A nanobody against a carboxymuconolactone decarboxylase family protein

The target is a carboxymuconolactone decarboxylase family protein from Streptomycetaceae. Its site is helical and draws on three stretches of the chain. The binder is a 124-residue nanobody, numbered sequentially rather than by an antibody scheme. Every structure and binding effect described here is predicted by computer, not measured.

Target sequence: MTSPSPAPTGTGSGTNADADAPRLDPTASVDAMRALAELTQVAGQDLPPALTELVSLHVSRLNGCAYCTGLHHEGALAAGQSAAKLTRLDSWEDSSDFTPTERAALALAEHLTRPTGGAVPAPVRAEAVRRLGDRSANRLVWTIATTNAWNRVGVAAAVAR

Starting nanobody: QVQLQESGGGLVQTGGSLRLSCKASGRTFNIKTMAWSRQAPGKQREFVASIMRYFGFTYYSGSVKGRFTVSRDNAKETVYLQMNDLKPEDSAVYYCAASGRLLLDTDPEKYWYWGRGTQVTVSS

The predicted pose of the binder on its target:
Amino acid sequence: MTSPSPAPTGTGSGTNADADAPRLDPTASVDAMRALAELTQVAGQDLPPALTELVSLHVSRLNGCAYCTGLHHEGALAAGQSAAKLTRLDSWEDSSDFTPTERAALALAEHLTRPTGGAVPAPVRAEAVRRLGDRSANRLVWTIATTNAWNRVGVAAAVAR
Amino acid sequence: QVQLQESGGGLVQTGGSLRLSCKASGRTFNIKTMAWSRQAPGKQREFVASIMRYFGFTYYSGSVKGRFTVSRDNAKETVYLQMNDLKPEDSAVYYCAASGRLLLDTDPEKYWYWGRGTQVTVSS
């Protein structure tokens, strides 16, 4: 099976460099995809899906992964999150719709997704451990990390929308 | 908790095409991978193809690669298997399977749910 490449137009100065550039497709690396899928499974194993989908949705919006945003929005609704609550996610700090546990998780996710340098602030770490317990807070770190990785895969694979 | 319903099987001539469908219903939130397997009389169940929710990533057995295409309709919670250039050795009961794991795995023990199957018969 072959697809003919479009012939270049008659002038090089008129070429759209973005449209002509090679496409990235990290999903072609089957072993890497399998490894990330397995890590994702382990990371979320003992966490409530309503929490992990909410966190992954937020991370995906922060990273601008349209595909992952849609996936986790659907997952959050299926796990019992309300659509009204999800519309407030970008301003979660100002909303009473989010539980103390969710707020701790979202704060941790923001620091791990958009680091400003240095370690996660002590109050953020302490609140995550207080609300989730040590084991679940550390698993949430892995959930956030794997979501960031999937977001990178998605952004790398994206073409002009 | 999750029910899988296959459809689209039938009789087709060698070289022909057929499209199978598998609709998932129930608590489908946890379904991260759907797959197709097949079983001919007197043979072991054989992995055919799988598709993950993330990016529609697909994986195929060597015996069908290039001839079969698995795809998914997110809105309908439905997975399809487009079978082209069918051969008599493709005759089998085709089963849909689903797992809450992100899998590229042929191991049937990794799949949590199975459909009842749909018969595909390829005549010479």

In the starting model, the binder's CDR2 (Arg53, Tyr54, Phe55 and Phe57) lies against target residues including Met33, Tyr67, Leu71 and Trp150. CDR3 meets the target helix from Arg34 to Gln41, and Phe29 in CDR1 rests on target Pro49 and Ala78. Each mutant is built on the current lead and compared with it, beginning with this design.

G100Y+D105N, in CDR3, scores below the starting design and is dropped. Binder Gly100 only grazes target Gln41, and Asp105 has no stable partner. The mutant has no reliable docked model. A ring in place of glycine could disturb the loop, but the contacts do not explain the loss or separate the substitutions.

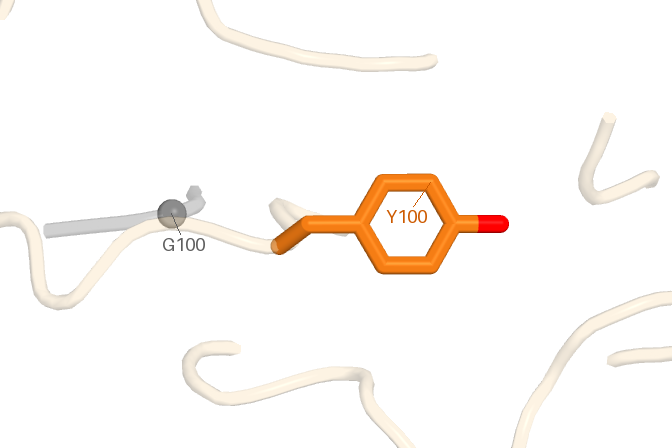
G100Y, with no target residue near enough to draw; close-ups show the old side chain in gray, the new one in orange and target residues in blue. Here and below, any dashes link polar atoms that lie close in one sampled model; a bond that most other predictions lack is treated as absent in the text.

Y54R, in CDR2, underperforms badly in silico. Binder Tyr54 packs against target Leu71 and Trp150 and hydrogen-bonds to His72, whereas the arginine mutant cannot be placed with confidence. Burying a charge between those hydrophobic side chains is probably costly.

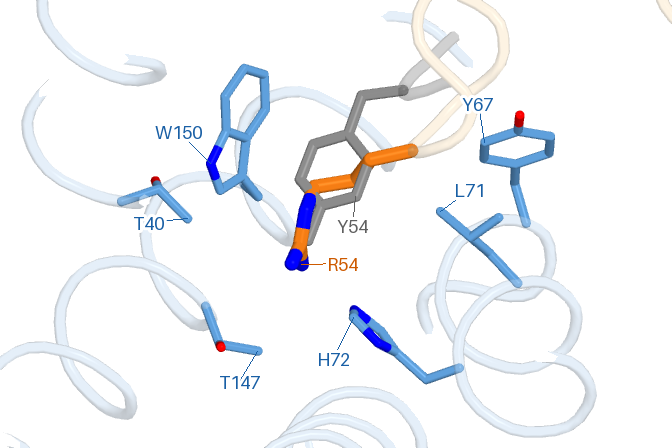
Y54R with target Leu71, His72 and Trp150 among the nearby residues.

R53N+Y54R scores far below the current lead, with no dependable pose. Binder Arg53 makes a salt bridge to target Glu74, packs on Leu71 and forms a backbone hydrogen bond with Tyr67. Asparagine cannot supply the salt bridge, but Y54R alone already causes a large loss, so the cost of R53N is unknown.

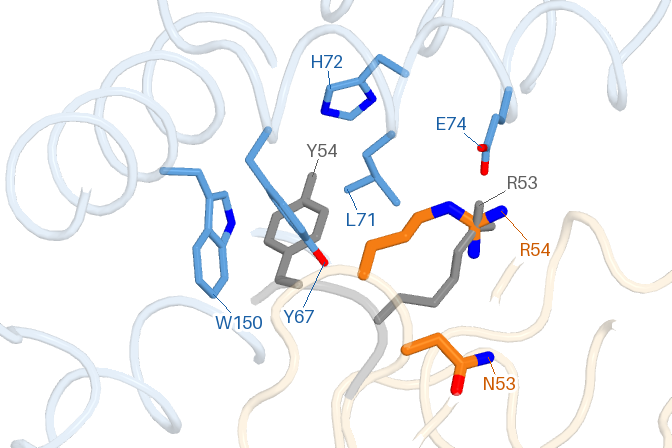
R53N+Y54R laid onto the earlier design's pose, near target Tyr67, Leu71, Glu74 and Trp150.

Y54R+D105N underperforms by a wide margin in silico, and its placement is uncertain. Neutralizing binder Asp105, which has no steady contact, does not make up for arginine at the position facing target Leu71 and Trp150.

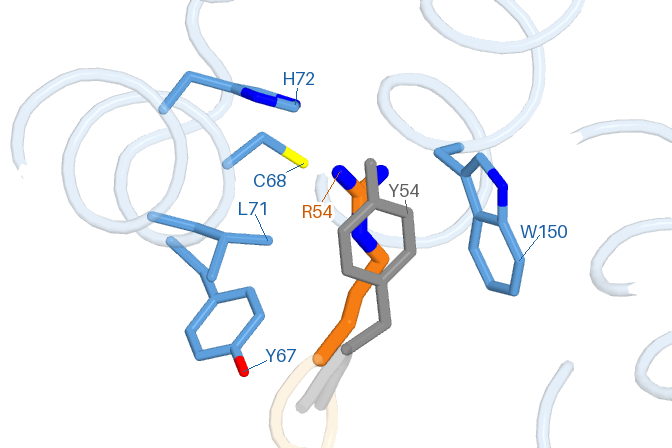
Y54R from the double mutant, beside target Tyr67, Leu71 and Trp150.

Y54M+F57Y, both in CDR2, scores far above the starting design and becomes the current lead. Binder Met54 gives up the hydrogen bond to target His72 but keeps the packing on Leu71 and Trp150, where a flexible, nonpolar chain may fit more easily than a ring. Phe57 packs on target Thr27, Val30 and Met33; Tyr57 keeps Thr27 and Met33 and adds a hydrogen bond to the Thr27 backbone. Elsewhere, binder Lys32 gains a salt bridge to target Glu53, and binder Leu102 now reaches Trp150. The gain belongs to the pair, since neither substitution is made alone.

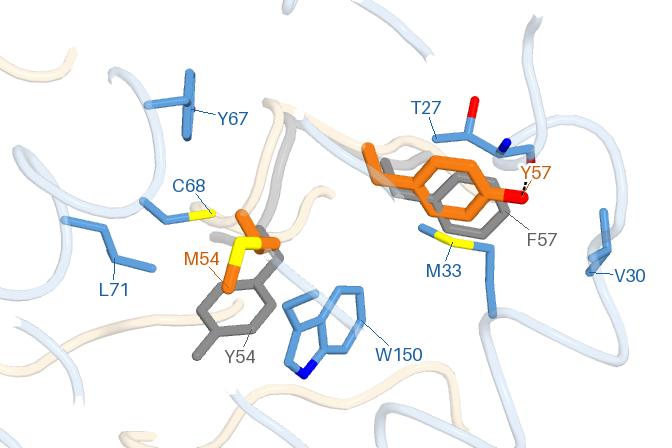
Y54M+F57Y with target Thr27, Met33, Leu71 and Trp150.

R101K, in CDR3, scores level with the current lead and is not kept. Lysine packs on target Gln41 just as arginine does, so either long, basic side chain seems to serve. The salt bridge from binder Lys32 to target Glu53 disappears without an evident penalty.

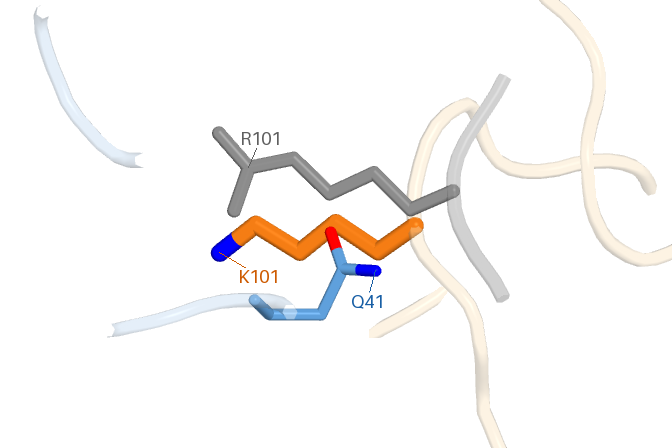
R101K next to target Gln41.

F29L+M54R scores far below the current lead and yields no trustworthy pose. Binder Phe29 packs on target Ala78, and Met54 on Leu71 and Trp150. Given the earlier results with Arg54, the charge is the likelier cause, and F29L cannot be judged separately.

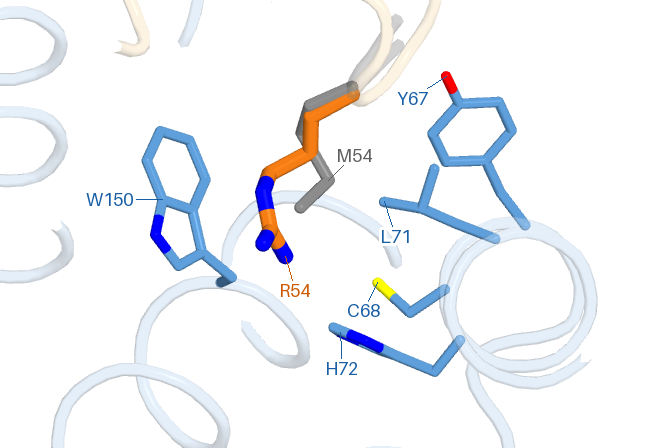
M54R facing target Leu71, His72 and Trp150.

W112D, in CDR3, outperforms the current lead in silico and is carried forward. Neither tryptophan nor aspartate has a steady contact with the target, so the interface does not explain the gain. An indirect effect on the loop's shape or the binder's charge is possible.

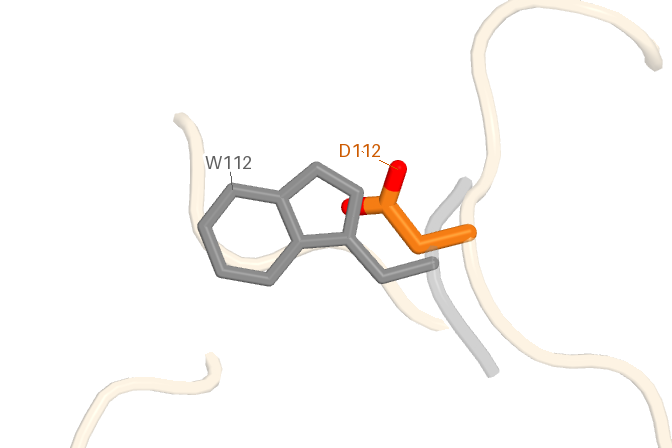
W112D, with no target residue close enough to draw.

F55Y, in CDR2, underperforms sharply in silico. Binder Phe55 sits among target Tyr67, Cys68, Trp150, Val153, Gly154 and Val159, with a backbone hydrogen bond to Tyr67. Adding just a hydroxyl leaves no convincing pose, which suggests a snug, largely nonpolar pocket with no room to spare.

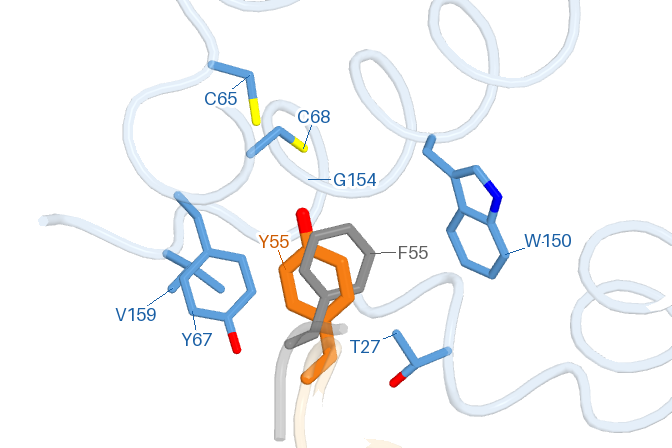
F55Y among target Tyr67, Cys68, Trp150, Gly154 and Val159.

L104Y, in CDR3, scores well below the current lead, a large loss. Binder Leu104 packs on target Met33 and Arg34 and makes a backbone hydrogen bond with Arg34. The tyrosine mutant does not dock reliably, perhaps because the ring is too bulky to lie this close to the helix.

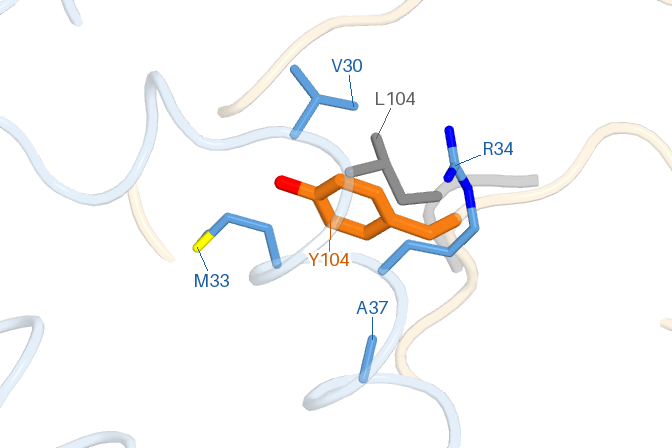
L104Y beside target Val30, Met33, Arg34 and Ala37.

K32G+F55W underperforms heavily in silico, leaving the pose unresolved. Glycine in CDR1 removes the side chain that pairs with target Glu53, while tryptophan puts a larger ring into the pocket occupied by binder Phe55. Crowding would agree with the F55Y result, though either substitution could contribute.

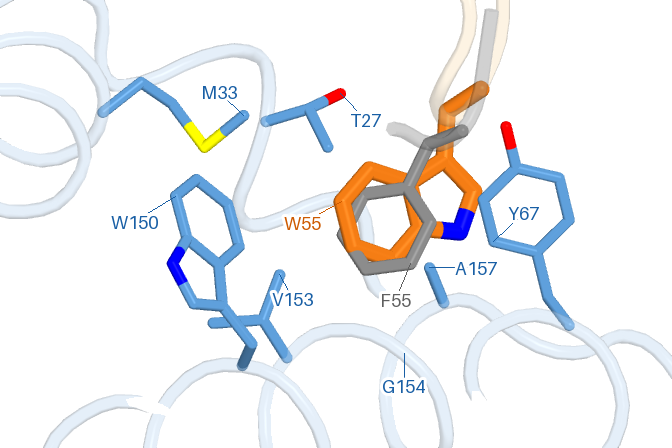
F55W with target Tyr67, Trp150, Val153 and Gly154.

K32A+M54Y scores far below the current lead, with no credible docking. Alanine cannot form the salt bridge to target Glu53, and tyrosine replaces the methionine on Leu71 and Trp150. The starting design docks with Tyr54, so the reversion may not be the whole explanation.

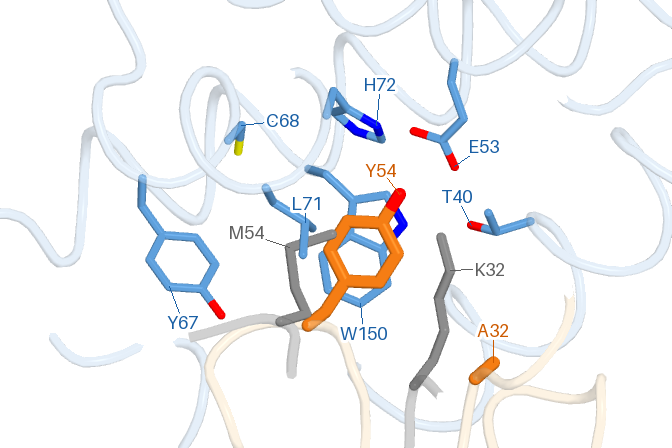
K32A+M54Y with target Glu53, Leu71 and Trp150.

Y57A underperforms the current lead in silico. Alanine loses the packing and hydrogen bond at target Thr27 and only brushes Met33. Binder Phe55 picks up Thr27 and loses Val159. The tyrosine side chain therefore appears useful, although this mutant does not separate its ring from its hydroxyl.

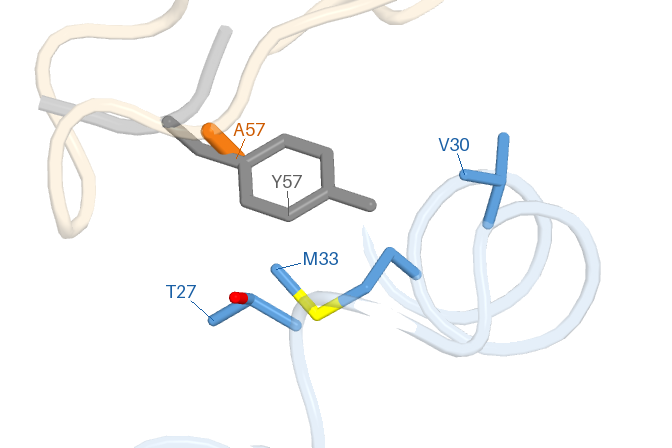
Y57A near target Thr27, Val30 and Met33.

G56D+L104I scores above the current lead and replaces it. In CDR2, Asp56 retains the glycine's backbone hydrogen bond with target Tyr67 and adds a further hydrogen bond to that residue. Binder Ile104 preserves the leucine's packing on target Met33 and Arg34, along with the backbone hydrogen bond. The new polar contact is a plausible source of the gain, but a better fit of isoleucine could also contribute.

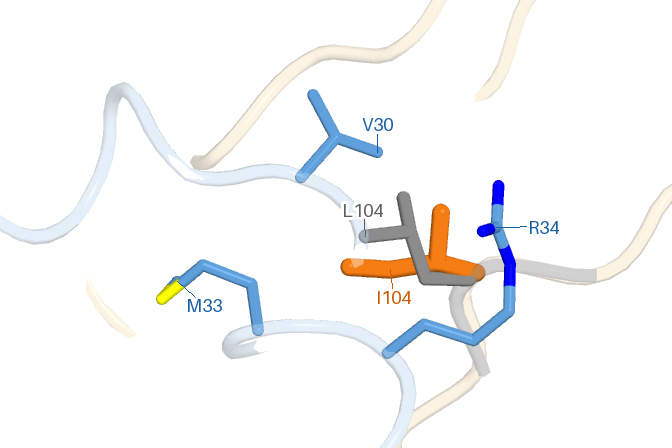
L104I against target Val30, Met33 and Arg34.

K32H+R101L scores far below the current lead. Binder His32, shorter than lysine and mostly neutral, loses the salt bridge to target Glu53 and finds no other stable contact. Leu101 still packs on target Gln41 but carries no charge. Since R101K loses the same salt bridge without harm, that contact alone is unlikely to explain the drop.

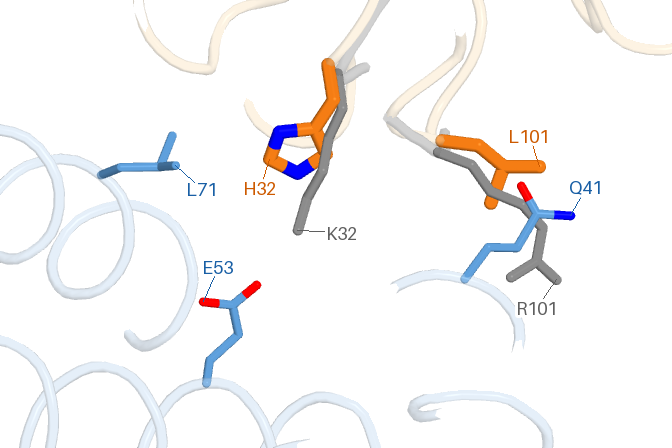
K32H+R101L with target Gln41, Glu53 and Leu71.

The best design overall is Y54M+G56D+F57Y+L104I+W112D, which scores far above the start and has a confidently predicted interface.

Final nanobody: QVQLQESGGGLVQTGGSLRLSCKASGRTFNIKTMAWSRQAPGKQREFVASIMRMFDYTYYSGSVKGRFTVSRDNAKETVYLQMNDLKPEDSAVYYCAASGRLLIDTDPEKYDYWGRGTQVTVSS

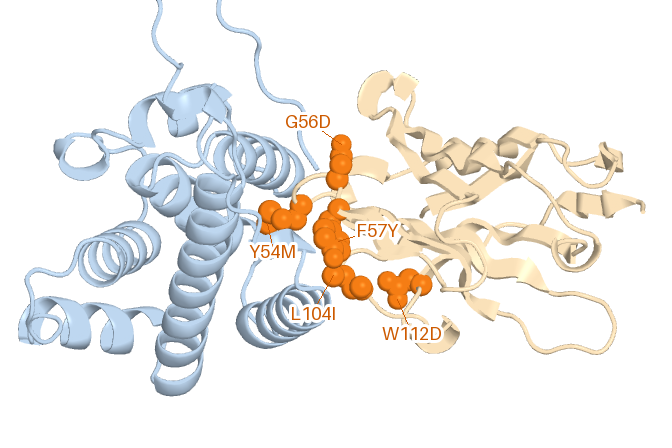
The final complex, with the target in pale blue, the binder in pale orange and side chains that differ from the start as orange spheres.

The predictions favor an interface centered on the binder's CDR2. They call for phenylalanine at 55 in the pocket around target Tyr67 and Trp150, and an uncharged, hydrophobic side chain at 54, best seen with methionine. Tyr57 covers target Thr27 and Met33, Asp56 hydrogen-bonds to Tyr67, and Arg53 pairs with Glu74. In CDR3, they favor leucine or isoleucine at 104 against target Met33 and Arg34, arginine or lysine at 101, and aspartate over tryptophan at 112.

They disfavor arginine at binder position 54, larger rings at 55, alanine at 57 and tyrosine at 104. Binder Lys32 is worth keeping opposite target Glu53, because every mutant replacing it scores far lower, although each also carries another substitution. Binder Asp105 ends up near the like-charged target Glu38, but it is never changed alone, so any benefit from removing that charge remains unknown.